Q: The target is a QsdR family transcriptional regulator from Amycolatopsis: MAGPPSTDDVVRAATDAYLRGRTIDMSALATELGLSRATLYRRVGNHEQLLGRVLADSTERTYLAIEAAVTGPPGLARTLAVVERFMRTVVTLAPLKDLARRDPALFAKVIMSPGEVESRAARLFTELLDRNGLHFDAPTAAVAQAVIRIGDSFMYSQLLGGEPRLDDAVQVIGLLLATAK

The starting minibinder is: KKKKKKKELDEEIEFAEEVGEAYKKLYLSGHHHDDDKDTELDLRYLEVLEKNMMDDILEKLEDLEDDDD

The predicted pose of the binder on its target:
Amino acid sequence: MAGPPSTDDVVRAATDAYLRGRTIDMSALATELGLSRATLYRRVGNHEQLLGRVLADSTERTYLAIEAAVTGPPGLARTLAVVERFMRTVVTLAPLKDLARRDPALFAKVIMSPGEVESRAARLFTELLDRNGLHFDAPTAAVAQAVIRIGDSFMYSQLLGGEPRLDDAVQVIGLLLATAK
Amino acid sequence: KKKKKKKELDEEIEFAEEVGEAYKKLYLSGHHHDDDKDTELDLRYLEVLEKNMMDDILEKLEDLEDDDD
Repeated sequence: MAGPPSTDDVVRAATDAYLRGRTIDMSALATELGLSRATLYRRVGNHEQLLGRVLADSTERTYLAIEAAVTGPPGLARTLAVVERFMRTVVTLAPLKDLARRDPALFAKVIMSPGEVESRAARLFTELLDRNGLHFDAPTAAVAQAVIRIGDSFMYSQLLGGEPRLDDAVQVIGLLLATAK
Repeated sequence: KKKKKKKELDEEIEFAEEVGEAYKKLYLSGHHHDDDKDTELDLRYLEVLEKNMMDDILEKLEDLEDDDD
């Protein structure tokens, strides 16, 4: 006997729709899972909150795979390789490009604003800096936040139709991280 | 110039293979067959990631071949 649909079941179904390039439709999701709309909203919040969770989980999957694939000794060079590879992968992801083209306002609100995507990325990058032995006069988390905001600005501008400028992003992030002690 | 682009393409192919293997190790390793729902999602993400990287490589390969002609 399967229990009633969990929050994880909702997120899983929403993630599947996203990966297939489809809109996460709250009404359709509730019907699919046999939940009232009221129960769905209680489990995962509104559309933006659910999308934020989906994108944060997807960001983490991409990041962990990239980070594990980058070789070399811990340090600045490895850290920059992870950052560059991550950014170049993200700007080409079909589900993310589909979202940005289909609903740029929603994309910008969820991806570029403070929220679960940014907080997840900040935690991952703080851990990256620590694992690579990079120390700064500022708190590590503050440096990680700054890197994420620089990277987000370039990646998401490109996803929203702007000119590709990731080489500039990598250079600027490199200058910042080169201040490590 | 063309040797640099060819070297960069080879590096992209190698990295794409390493990402796929890393993802499989992280999410699809051997004895996690107890939750078919999680496995199906993990596989779908891998398909998206592999297609993404392959499409990018193929686009770069087309650019390199056009430059040769």

A: Every structure and outcome here is a computed prediction, not a measurement of binding.

Q: The first candidate carries D35Q, D38W and Y45K. Binder Asp35 grazes target Arg12, Asp38 forms a salt bridge with it, and Tyr45 rests on target Leu19, Ser58 and Arg61. Do these edits disrupt association?

A: Yes, predicted association suffers badly, and no reliable pose emerges. Losing both an aromatic contact and a charge pair may explain it. The starting design remains the template for further edits.

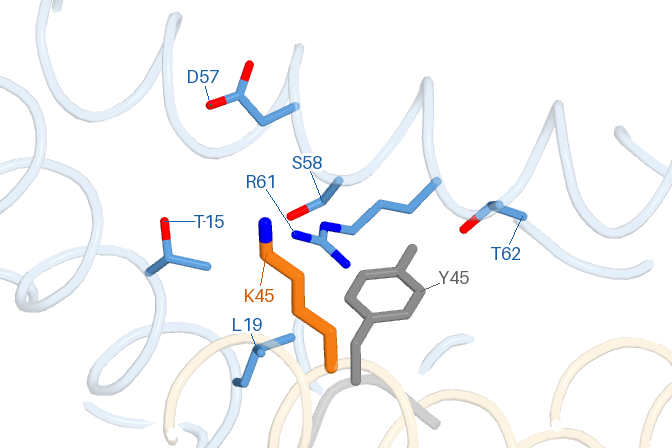
Y45K overlaid on the template's pose, with the old side chain gray, the new orange, and target residues including Leu19, Ser58 and Arg61 blue. Here and below, any dashes link polar atoms that lie close in one sampled model; the text goes by what most predictions agree on, which may be fewer bonds.

Q: E12K, F15Y and D42S: keep or toss? Binder Glu12 and Asp42 pair with target Arg85 and Arg61 respectively, while binder Phe15 nestles against target Ile66, Ala69, Val70 and Arg85.

A: Toss; predicted binding is far worse. The binder cannot be placed confidently, perhaps because two acidic partners for the arginines disappear.

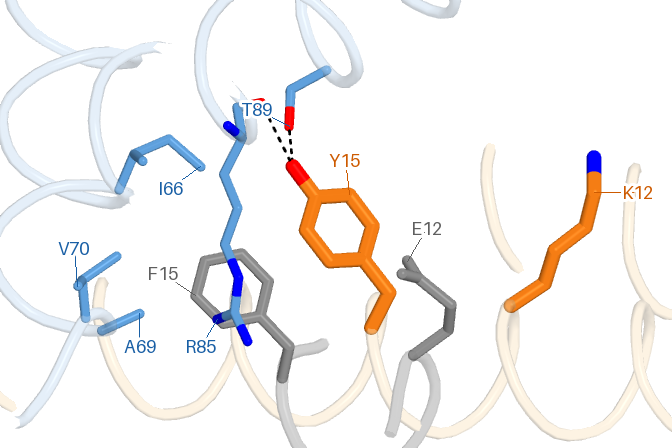
F15Y and E12K near target Ile66, Ala69, Val70 and Arg85.

Q: Classify E18Y, L41N and D42E. Binder Glu18 touches target Ala69, Leu41 lies on target Arg12, Thr15 and Asp16, and Asp42 pairs with target Arg61.

A: Strongly affinity-reducing, by prediction. With no trustworthy pose, the loss of leucine's nonpolar surface is only a suspect.

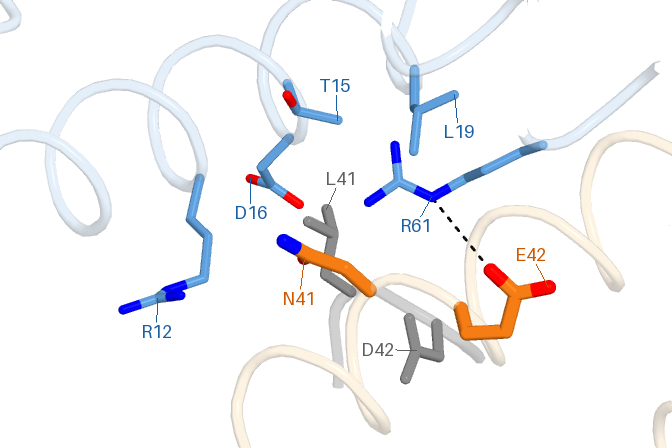
L41N and D42E near target Arg12, Thr15, Asp16 and Arg61.

Q: Do K37R, L41E and R44Y disrupt association? Binder Lys37 and Leu41 touch target Arg12, while binder Arg44 pairs with target Asp16.

A: Yes, severely in the model. Binder Arg37 pairs with target Asp9, and Glu41 with target Arg12 and Arg61, but Tyr44 retains only target Leu19. The new salt bridges apparently cannot replace the leucine and the Asp16 pairing.

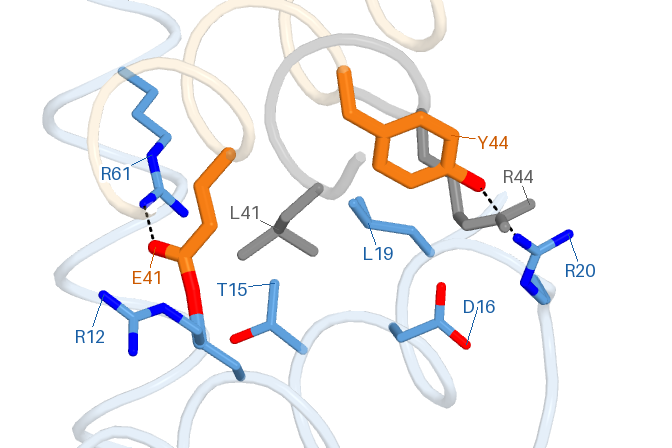
L41E and R44Y near target Arg12, Asp16, Leu19 and Arg61.

Q: A22S, D38N and L41E: keep or toss? Binder Ala22 sits on target Ala68, while binder Asp38 and Leu41 meet target Arg12.

A: Toss; expected binding falls sharply. Ser22 keeps its contact, Asn38 hydrogen-bonds to Arg12, and Glu41 pairs with target Arg61 but leaves target Thr15 and Asp16. That lost packing and the missing Arg12 salt bridge may both matter.

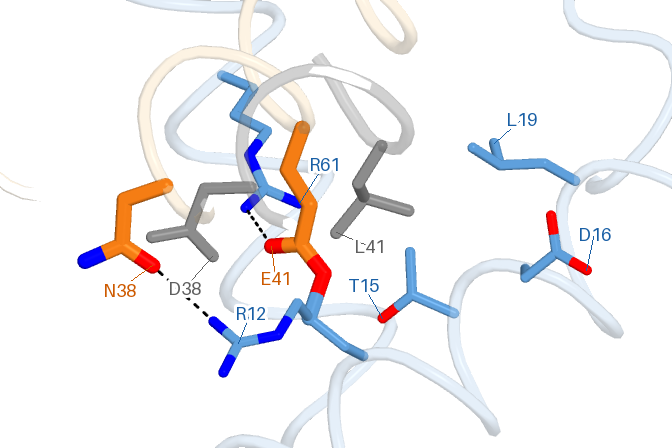
L41E and D38N near target Arg12, Thr15, Asp16 and Arg61.

Q: Classify F15H, R44E and N52Q. Binder Phe15 covers the patch around target Ile66, Arg44 pairs with target Asp16, and Asn52 hydrogen-bonds to target Thr92 and Leu93's backbone.

A: Predicted affinity is greatly reduced, with no dependable pose. Plausibly, Glu44 repels Asp16 and histidine is too polar for the patch.

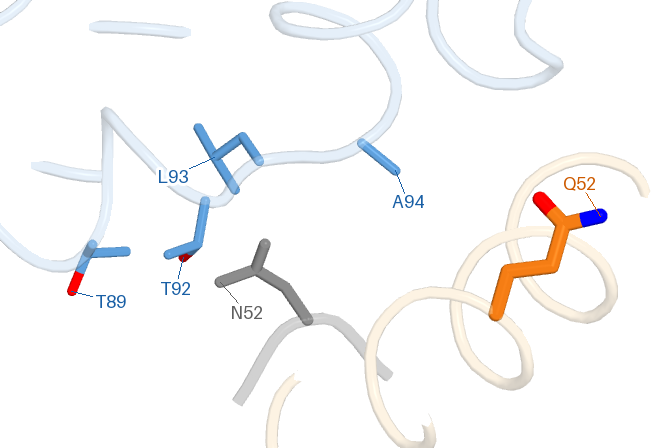
N52Q overlaid on the template's pose, near target Thr92, Leu93 and Ala94.

Q: Do L26I, D35E and K37W disrupt association? Binder Leu26 leans on target Leu64; binder Lys37 touches target Arg12, which the loop's Asp35 skims.

A: Yes, modelled association weakens. Ile26 only brushes the target, Glu35 has no lasting contact, and Trp37 lies on target Arg61. Looser packing at Leu64 may contribute.

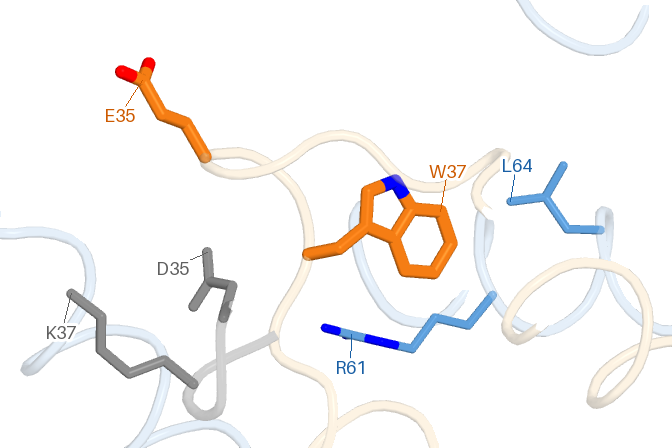
K37W and D35E near target Arg61 and Leu64, with the template overlaid on the new pose.

Q: E18D, K37L and V48S: keep or toss? Binder Glu18 touches target Ala69, Lys37 meets target Arg12, and Val48 sits on target Leu19 and Pro95.

A: Toss; computed binding is much worse. Leu37 still reaches Arg12, but Asp18 and Ser48 hardly reach their partners, suggesting that the smaller side chains give up useful packing.

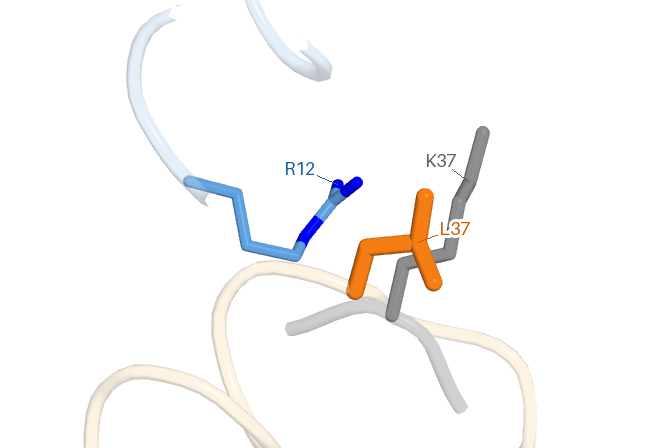
K37L beside target Arg12, with the template overlaid on the new pose.

Q: Classify Y23F, K37P and Y45F. Binder Tyr23 hydrogen-bonds to target Arg61, Lys37 touches target Arg12, and Tyr45 hydrogen-bonds to target Ser58's backbone.

A: Affinity-enhancing in the prediction, so this becomes the template. Phe23 contacts target Arg61 and Ala65, Pro37 retains Arg12, and Phe45 retains target Leu19, Ser58 and Arg61. Binder Met53 also gains target Thr89. The rings seem to matter more than their hydroxyls, though no single edit can be credited.

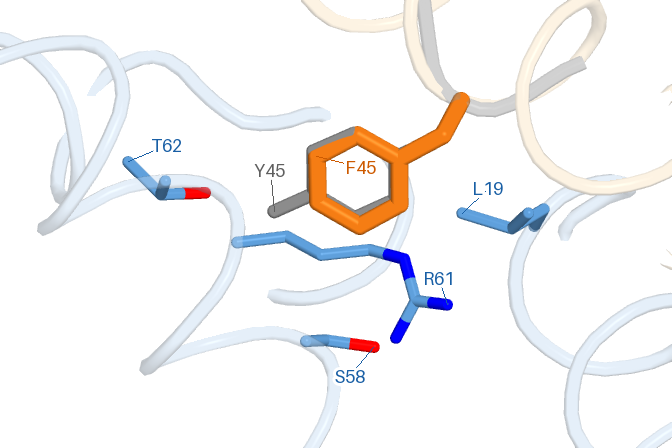
Y45F near target Leu19, Ser58 and Arg61.

Q: Do L41E, M53Q and D56N disrupt association? Binder Leu41 covers target Arg12, Thr15 and Asp16; binder Met53 and Asp56 touch target Thr89 and Thr92 respectively.

A: Yes, predicted association declines. Glu41 pairs with target Arg61 but loses Asp16, while Gln53 and Asn56 merely graze the threonines. Reduced packing probably outweighs the added charge pairing.

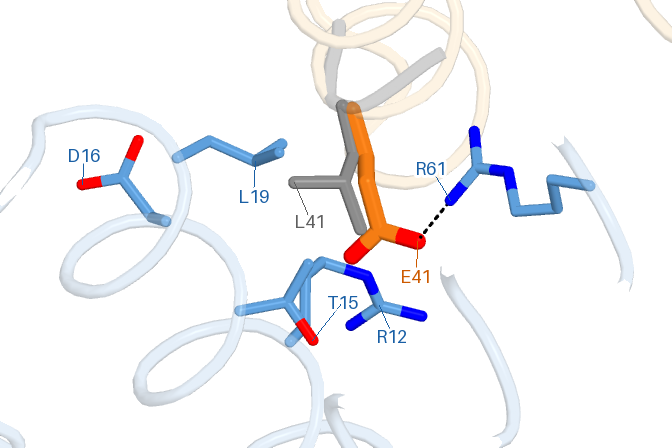
L41E near target Arg12, Thr15, Asp16 and Arg61.

Q: F15Y, Y27D and F45V: keep or toss? Binder Phe15 occupies the target's Ile66 patch, and binder Tyr27 and Phe45 both lie against target Arg61.

A: Toss; modelled binding drops steeply, leaving no credible pose. Removing two rings around Arg61 could be responsible, as could adding a hydroxyl at a largely nonpolar patch.

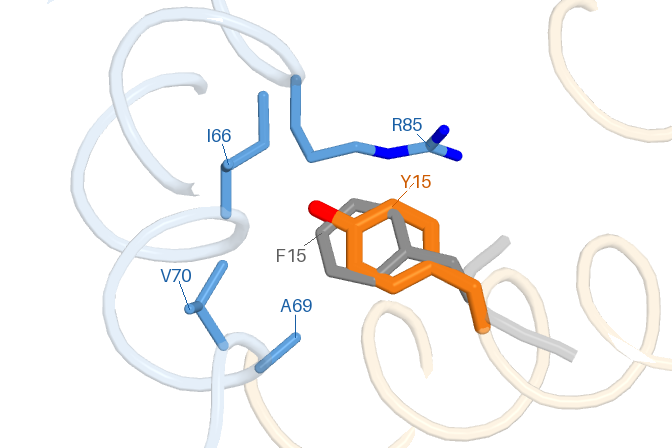
F15Y near target Ile66, Ala69, Val70 and Arg85.

Q: Classify E11N, V19T and D42N. Binder Glu11 skims target Arg85, Val19 contacts target Ala65, Ile66 and Ala69, and Asp42 pairs with target Arg61.

A: About neutral for predicted affinity, so the template stays. Asn11 remains peripheral, Thr19 keeps only Ala65, and Asn42 hydrogen-bonds to Arg61. A hydrogen bond may suffice there.

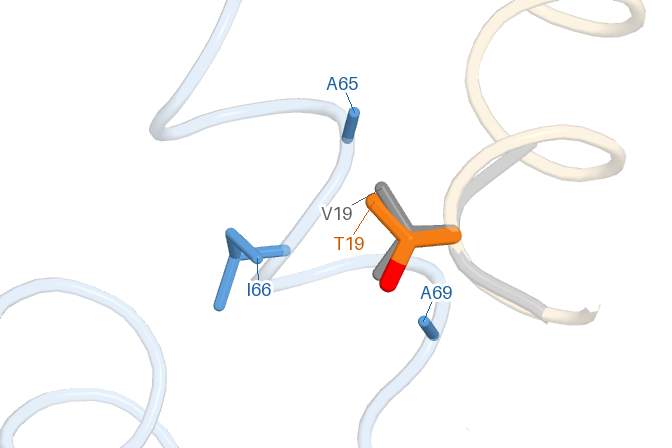
V19T near target Ala65, Ile66 and Ala69.

Q: Do A22S, F23W and L41Y disrupt association? Binder Ala22 touches target Ala65 and Ala68, Phe23 meets target Arg61 and Ala65, and Leu41 covers target Arg12, Thr15 and Asp16.

A: Yes, heavily in the prediction, and no convincing pose appears. All three side chains grow, so crowding is possible.

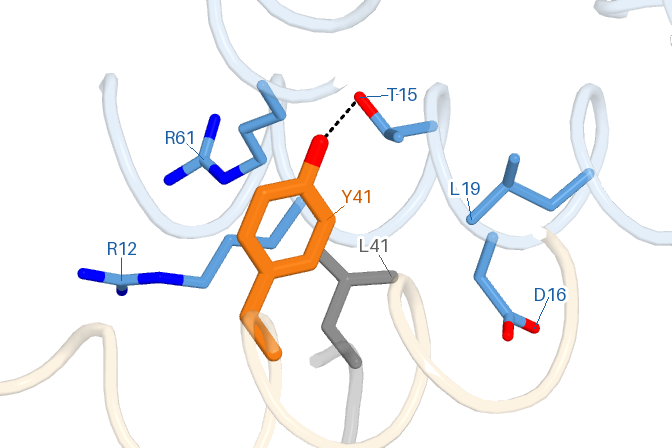
L41Y near target Arg12, Thr15 and Asp16.

Q: Y27F, N52S and D56L: keep or toss? Binder Tyr27 touches target Arg61, Asn52 meets target Leu93 and Ala94, and Asp56 rests on target Thr92.

A: Keep; predicted binding improves, making this the template. Phe27 adds target Leu64, Ser52 hydrogen-bonds to Thr92's side chain and backbone, and Leu56 lies on target Arg88 and Thr92. Binder Glu12 also pairs with target Arg85 and Arg88. Broader nonpolar packing and these polar contacts probably share the credit.

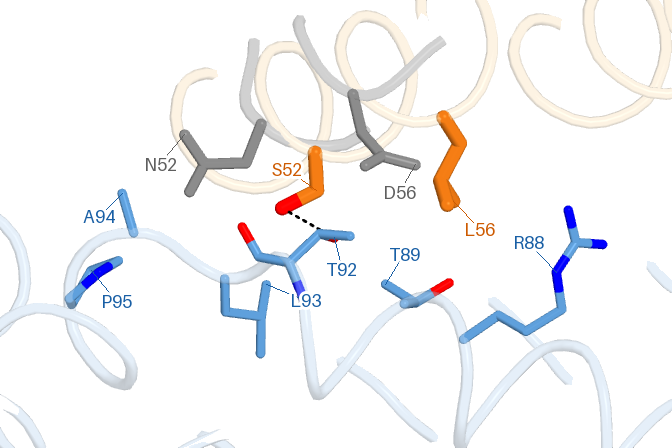
N52S and D56L near target Arg88, Thr92, Leu93 and Ala94.

Q: Classify F27V, D38Q and K51E. Binder Phe27 spans target Arg61 and Leu64, Asp38 pairs with target Arg12, and Lys51 brushes target Ala94.

A: Affinity-reducing, as modelled. Val27 scarcely reaches Arg61, Gln38 touches Arg12 without a salt bridge, and Glu51 stays marginal. The lost ring and charge pair are the likely causes.

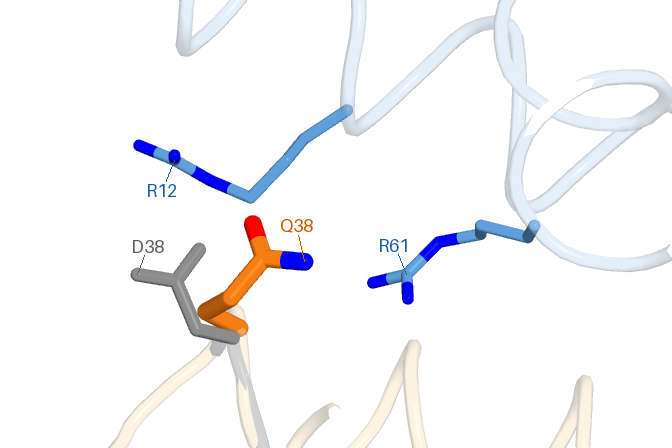
D38Q near target Arg12 and Arg61.

Q: Which design comes out best?

A: The template carrying Y23F, Y27F, K37P, Y45F, N52S and D56L, predicted to bind far better than the start: KKKKKKKELDEEIEFAEEVGEAFKKLFLSGHHHDDDPDTELDLRFLEVLEKSMMDLILEKLEDLEDDDD

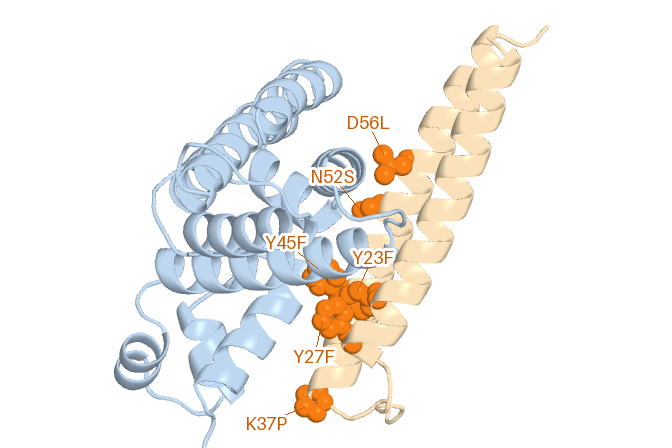
The final complex, with the target pale blue, the binder pale orange and changed side chains as orange spheres.

Q: What does this target want from a binder?

A: The predictions favor two helices with nonpolar packing and complementary charges, though grouped edits leave individual roles inferred. On the binder's first helix, that means Phe15 against target Ile66 and Val70, and Phe23, Leu26 and Phe27 along target Arg61, Leu64 and Ala65. On the second, it means Leu41 and Phe45 around target Leu19, Val48 on target Pro95, and small, polar Ser52 with nonpolar Leu56 at target Thr92.

They also favor acidic binder residues at 12 and 38 facing target arginines, aspartate or asparagine at 42, and Arg44 opposite target Asp16. They argue against more polar rings at 15, polar or bulky replacements at 41, and removing the rings at 27 and 45.